Changing a minibinder one residue at a time

The surface this binder covers is a mostly helical patch on the bis(5'-nucleosyl)-tetraphosphatase (asymmetrical) of Theileria, where hydrophobic side chains lie among charged ones. The binder is a helical miniprotein of 67 residues.

Target sequence: MDDKAEPVLIRAAGIIIYNVDVESNVVKYLLLRSSSKPFHWTPPKGRLDPGEDSIDAAHRETLEEAGLTKEAYILHDDFKDVLNYQANGRDKECVYFLAKIADFPNTKVTLSNEHTDFAWVGIEDIPRYCDKESLRTMFVKAHEFLSKHYK

Starting binder: QKITREETRIAVVFLLKNMPKIRELKEKGKSYEERLEIFSEAFNEELKSKGIFLTLEQFDKAFELFN

The predicted pose of the binder on its target:
Amino acid sequence: MDDKAEPVLIRAAGIIIYNVDVESNVVKYLLLRSSSKPFHWTPPKGRLDPGEDSIDAAHRETLEEAGLTKEAYILHDDFKDVLNYQANGRDKECVYFLAKIADFPNTKVTLSNEHTDFAWVGIEDIPRYCDKESLRTMFVKAHEFLSKHYK
Amino acid sequence: QKITREETRIAVVFLLKNMPKIRELKEKGKSYEERLEIFSEAFNEELKSKGIFLTLEQFDKAFELFN
Repeated sequence: MDDKAEPVLIRAAGIIIYNVDVESNVVKYLLLRSSSKPFHWTPPKGRLDPGEDSIDAAHRETLEEAGLTKEAYILHDDFKDVLNYQANGRDKECVYFLAKIADFPNTKVTLSNEHTDFAWVGIEDIPRYCDKESLRTMFVKAHEFLSKHYK
Repeated sequence: QKITREETRIAVVFLLKNMPKIRELKEKGKSYEERLEIFSEAFNEELKSKGIFLTLEQFDKAFELFN
């Protein structure tokens, strides 16, 4: 066993939170703007704690970063996307789940100091917020999934 | 004429699905204008059956996001 030679993998999880406008049927996704350089926009997400599984981390980070409890949204049991990429010389894996806001008119996003802003963003504007190809690919997968679901 | 929000959405989804090809052409040294023409033609061909046609100028409103 060669412990010193193995790459360090950072594991994270998050939830693609969306709402559907009832009159237009336009899907809008929740993005949060990091307060840290380079000020990326992503769904709520964060590192797993020791011993934590991805879904528990995703719920915890969504509460911490967006102020949304599990009761505020409804998960799609049949959607999961895994992003693998590098940042700061580190291999990273982020698992994303997908969930619909349960009651959008009565929902409030409350940011922690880790984020400076949030936005509800349609697929046509995702490229303005997200320039990483892996994140853009994730959103097209979510878009295609929802198109079939709400057909 | 201005591109509608729905046409923009359709064009952006098309371009998101074609990101690997856009990257490939950039790496081969194709200019912005060459790429715009290639993907505009491909878009109009794919969406022909749905009665959607965008001019180069209209399509560029979506394409510039993939520069």

The binder's first and third helices meet the target. Residues numbered above 100 belong to the target, as does Val26; all others named here are the binder's. Every structure is computed, and every verdict on binding is a prediction from a modelled interface, not a measurement. Each candidate is compared with the template, the best design so far.

Candidate 1. Q: With tyrosine in place of Phe66, does the binder hold the target more tightly? A: Seemingly not; its predicted grip loosens sharply. Phe66, in the third helix, rests against the target's Pro127. Tyrosine adds only a hydroxyl, yet no reliable bound arrangement emerges, so its contacts cannot be read.

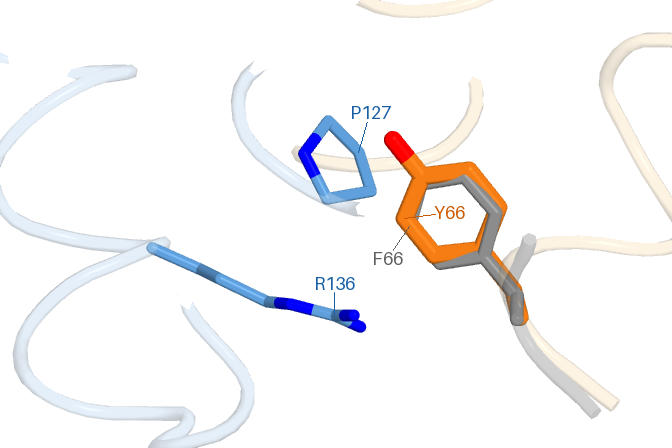
Tyrosine in place of Phe66 near Pro127 and Arg136, with the old side chain gray, the new one orange and the target's residues blue. Each close-up shows one of several predicted models, with close polar atoms joined by dashes; some don't hold up in repeat predictions, and the text doesn't count them.

Candidate 2. Q: Does tryptophan in place of Phe66 weaken or strengthen the grip? A: It weakens the predicted grip greatly. Again the binder cannot be placed with confidence. Perhaps the space beside Pro127 cannot take a larger ring.

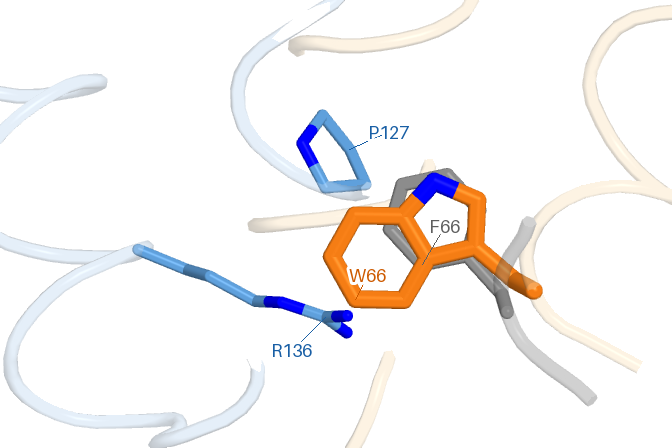
Tryptophan in place of Phe66, with the target's Pro127 and Arg136.

Candidate 3. Q: Does leucine in place of Phe66 leave binding unchanged? A: No, predicted binding falls steeply. Leucine still meets Pro127, but Leu16 loses the target's Ile123, and Met19 loses Glu133 and Arg136. The phenyl ring may help seat the first helix too.

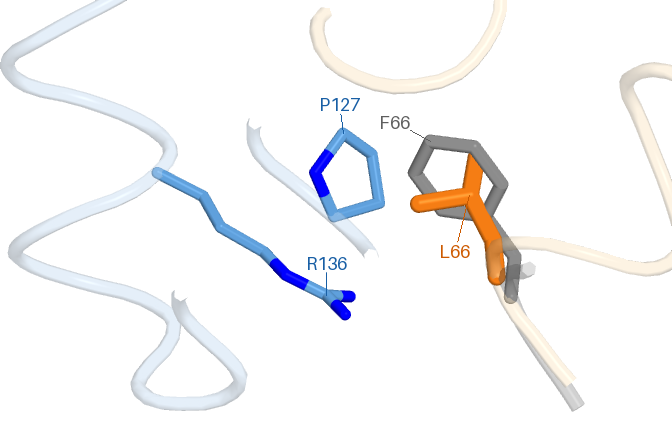
Leucine in place of Phe66, with the target's Pro127 and Arg136.

Candidate 4. Q: What happens if we put alanine in place of Arg23? A: Predicted binding stays put, and so does the template. This first-helix arginine forms a salt bridge with the target's Glu133, while alanine makes no lasting contact. The bridge apparently adds little, as is common for charge pairs exposed to water.

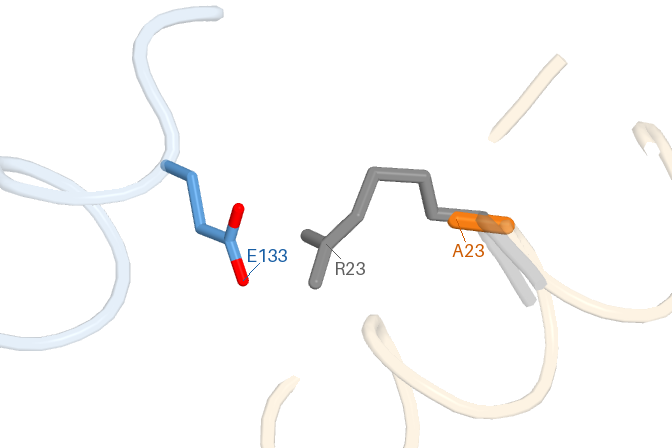
Alanine in place of Arg23, with the target's Glu133.

Candidate 5. Q: Which binds more tightly, the template or a candidate with lysine in place of Thr8? A: The lysine candidate, by prediction, and it becomes the template. Threonine, in the first helix, only grazes the target's Glu124; lysine grazes both Glu124 and Asp125. Such light contact explains little, though a positive charge near two carboxylates plausibly helps.

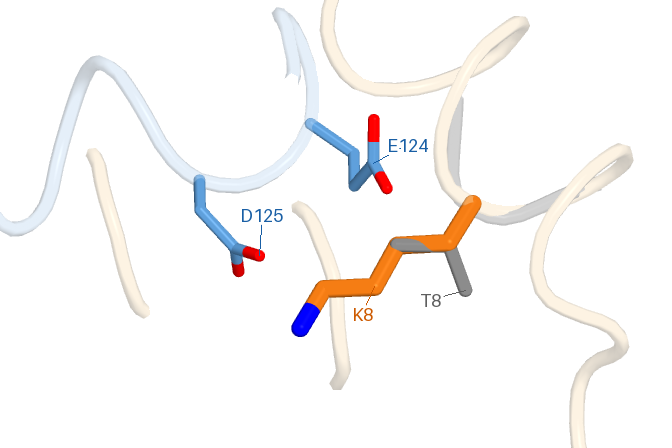
Lysine in place of Thr8, with the target's Glu124 and Asp125.

Candidate 6. Q: Suppose we have proline in place of Lys8. Is this a poorer binder? A: Yes, a far poorer one in the model. The light contacts with Glu124 and Asp125 disappear. Proline lacks both the charge and a backbone amide hydrogen, so it probably also disturbs the helix.

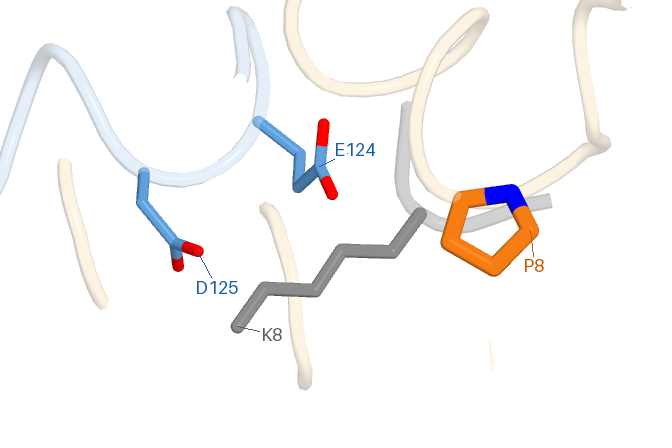
Proline in place of Lys8, with the target's Glu124 and Asp125.

Candidate 7. Q: Does isoleucine in place of Phe66 give a tighter hold? A: Seemingly not; the computed hold is much looser. Isoleucine keeps the contact with Pro127, but the binder's neighbouring Leu65 loses its own. As with leucine, hydrophobicity alone appears to be no substitute for a flat ring.

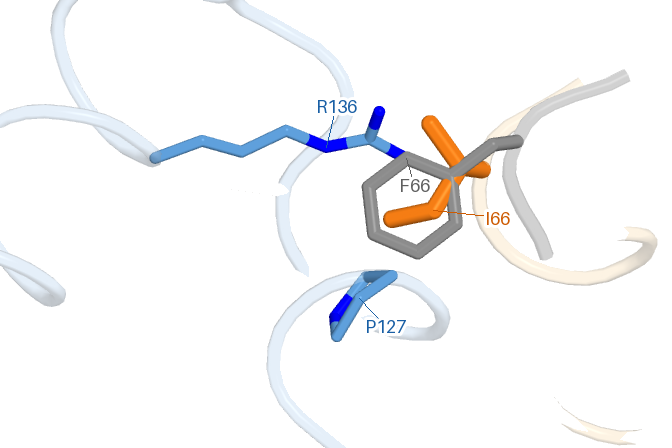
Isoleucine in place of Phe66, with the target's Pro127 and Arg136.

Candidate 8. Q: Is the grip stronger or weaker with glutamate in place of Met19? A: Neither; the predicted grip is essentially the same, and methionine stays. Both side chains reach from the first helix to the target's Glu133 and Arg136. Glutamate gains a salt bridge to Arg136 but brings its negative charge close to Glu133, and the two effects may cancel.

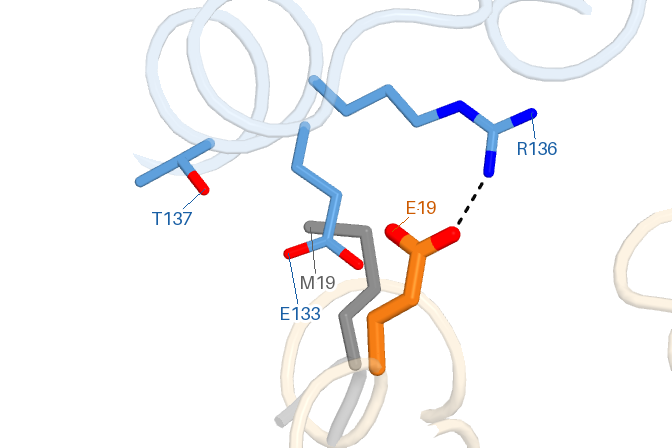
Glutamate in place of Met19, with the target's Glu133, Arg136 and Thr137.

Candidate 9. Q: Is binding unchanged with tyrosine in place of Leu65? A: Yes, about unchanged in the prediction, so leucine is kept. Leucine lies against Pro127 from the third helix. Tyrosine does too, adding contact with the target's Arg128 and a backbone hydrogen bond with Arg136, while Met19 reaches Thr137. More contacts need not mean a better design.

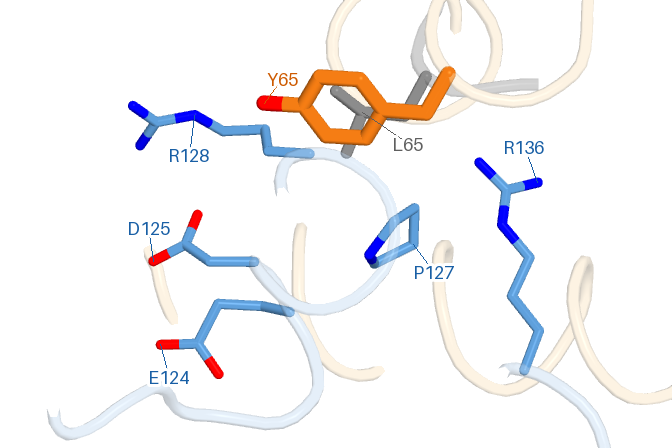
Tyrosine in place of Leu65, with target residues including Pro127, Arg128 and Arg136.

Candidate 10. Q: What becomes of binding with alanine in place of Leu65? A: It is predicted to decrease. Alanine still touches Pro127 and gains the backbone hydrogen bond with Arg136, while Lys8 settles against Glu124 and forms a salt bridge with Asp125. Those gains do not explain a loss; presumably a methyl group covers less surface than leucine or tyrosine.

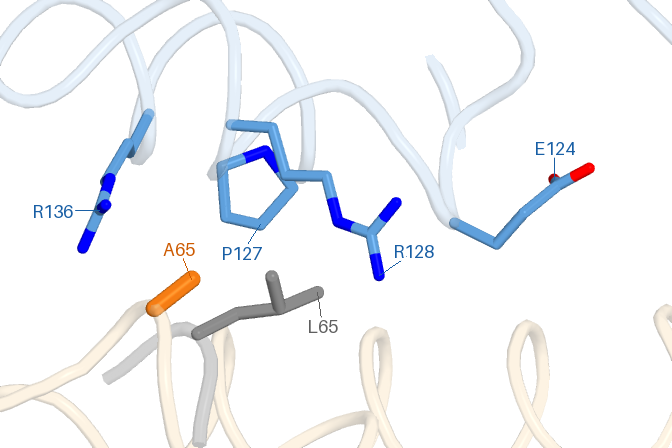
Alanine in place of Leu65, with target residues including Pro127, Arg128 and Arg136.

Candidate 11. Q: Compare phenylalanine in place of Leu16 with the template: which binds more tightly? A: The template, by a wide predicted margin. Leu16, in the first helix, nestles against the target's Ile123, Arg136 and Val140. Phenylalanine keeps all three and also reaches Ile126 and Pro127, which may reflect crowding of a space that leucine already fills.

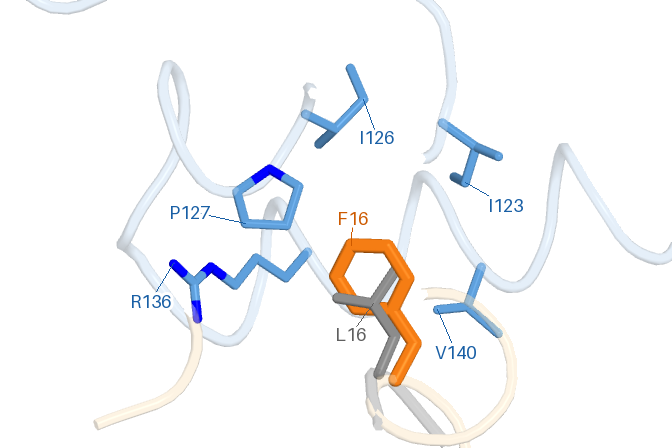
Phenylalanine in place of Leu16, with the target's Ile123, Ile126, Pro127, Arg136 and Val140.

Candidate 12. Q: Would tyrosine in place of Leu16 make a poorer binder? A: Yes, much poorer by prediction. No trustworthy bound arrangement is found. Both aromatic replacements fare badly, suggesting that the hollow by Ile123 and Val140 suits a smaller aliphatic side chain.

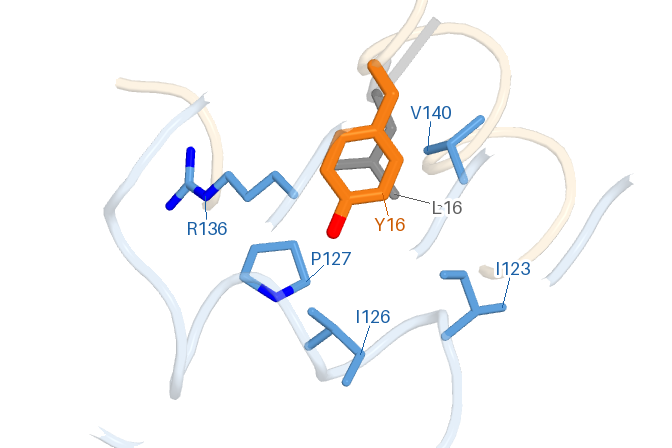
Tyrosine in place of Leu16, with the target's Ile123, Ile126, Pro127, Arg136 and Val140.

Candidate 13. Q: Does the binder hold on better with histidine in place of Phe66? A: Seemingly not; its modelled grip slackens greatly. Where phenylalanine sits firmly on Pro127, histidine merely brushes Pro127 and Arg136. Its ring is flat, but probably too small and polar.

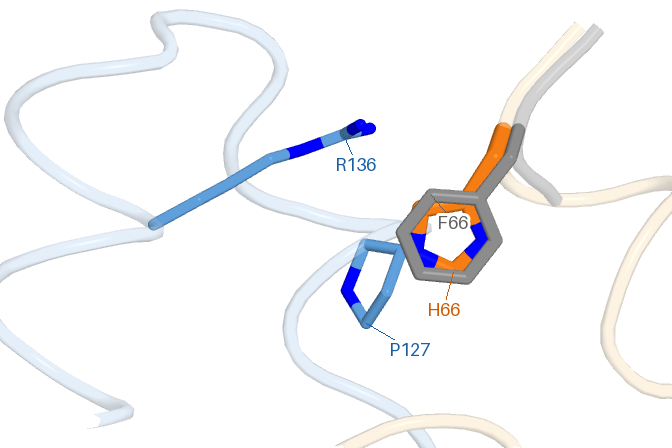
Histidine in place of Phe66, with the target's Pro127 and Arg136.

Candidate 14. Q: Does threonine in place of Val13 strengthen or weaken the grip? A: It weakens it severely in the model. Valine, in the first helix, fits against the target's Ile123 and His143. Threonine only skims these and Val140, although Lys8 gains contact with Glu124. The two side chains have similar shapes, so the likely cost is a hydroxyl where a methyl belongs.

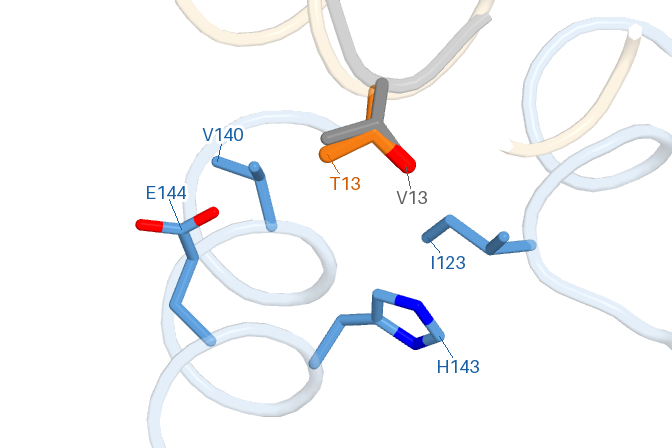
Threonine in place of Val13, with target residues including Ile123, Val140 and His143.

Candidate 15. Q: Does leucine in place of Lys17 leave binding as it is? A: No, predicted binding goes up, and this becomes the template, with Lys8 retained. Leucine gives up lysine's salt bridge to the target's Glu144 but still lies against Val140 and Glu144. Elsewhere, Met19 reaches Thr137 and Leu65 gains a backbone hydrogen bond with Arg136. Covering Val140 with a nonpolar group may be worth more than the charge pair.

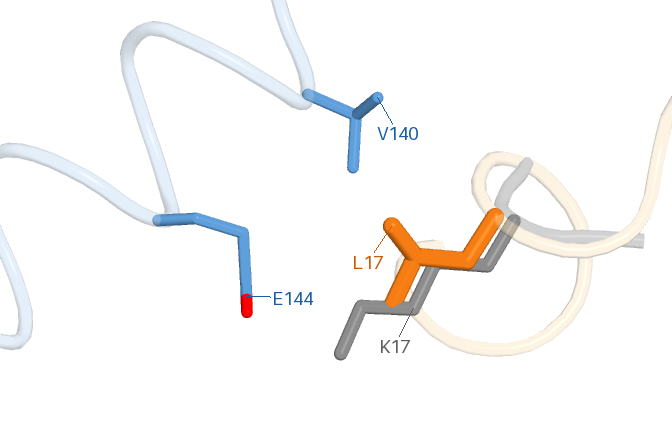
Leucine in place of Lys17, with the target's Val140 and Glu144.

Candidate 16. Q: What happens with leucine in place of Arg9? A: Predicted binding drops a long way. Arginine, in the first helix, lies along the target's Val26, Ile123 and Glu124 and forms a salt bridge with Glu124. Leucine loses Val26 and the bridge, and the binder's Arg5 loses its bridge to Asp125. Reach and charge probably both matter here.

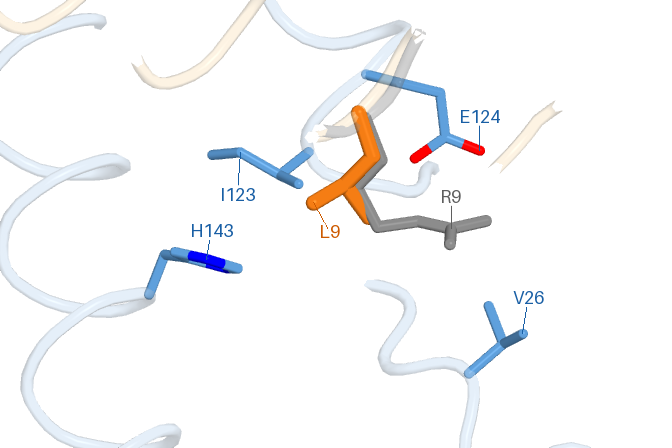
Leucine in place of Arg9, with target residues including Val26, Ile123 and Glu124.

Candidate 17. Q: Which holds tighter, the template or a candidate with arginine in place of Phe66? A: The template is predicted to, by far. Arginine yields no dependable bound model. A flexible, charged side chain seems a poor match for Pro127, particularly with the target's positive Arg136 nearby.

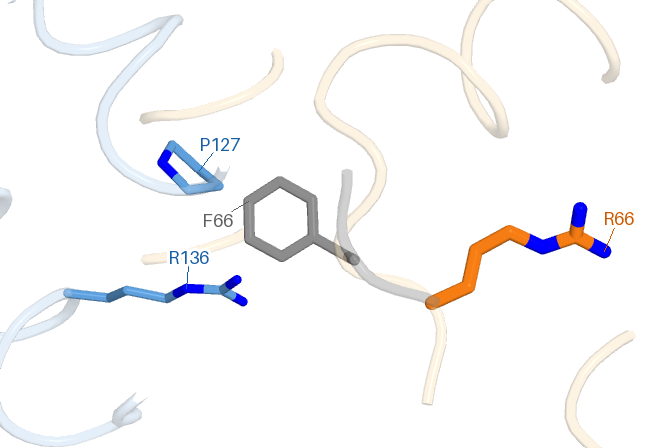
Arginine in place of Phe66, with the target's Pro127 and Arg136.

Candidate 18. Q: Suppose methionine stands in place of Leu17. Is the binder poorer? A: Yes, it is predicted to be. Both residues meet Val140 and Glu144, so the contacts do not explain the difference. Leucine's compact, branched shape may fit better than the flexible chains of methionine and lysine.

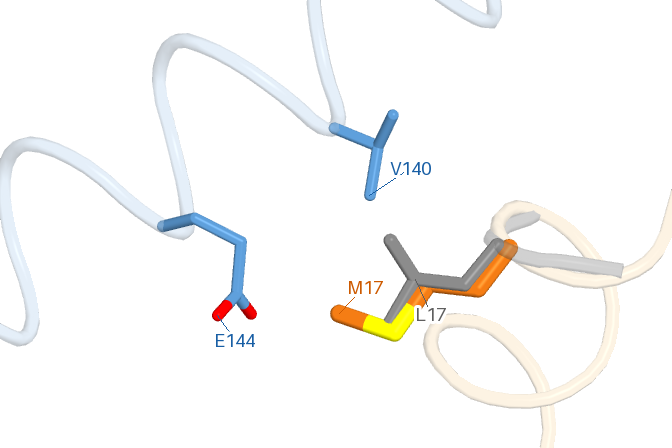
Methionine in place of Leu17, with the target's Val140 and Glu144.

The best design is candidate 15, carrying lysine in place of Thr8 and leucine in place of Lys17. It is predicted to bind far better than the starting binder, with a confidently modelled interface.

Final binder: QKITREEKRIAVVFLLLNMPKIRELKEKGKSYEERLEIFSEAFNEELKSKGIFLTLEQFDKAFELFN

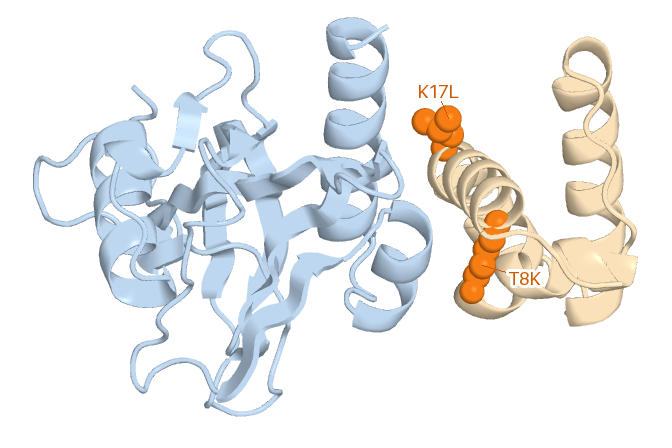
The final complex, with the target pale blue, the binder pale orange and the side chains that differ from the start as orange spheres.

What, then, does this target want? The predictions favor a closely fitted hydrophobic centre: the binder's Val13 and Leu16 against the target's Ile123, Leu17 over Val140, and Phe66 on Pro127, where no replacement tried comes close. Position 65 prefers some bulk, with leucine and tyrosine about equal.

By the target's acidic Glu124 and Asp125, they favor positive side chains, Arg9 and Lys8. Arg5 also forms salt bridges there and Val12 touches Glu124 and Pro127, though neither is tested. Near Glu133, positions 19 and 23 tolerate the changes tried.

The predictions argue against proline at 8, loss of the long cation at 9, a hydroxyl at 13, aromatic rings at 16, methionine at 17, alanine at 65 and replacing Phe66.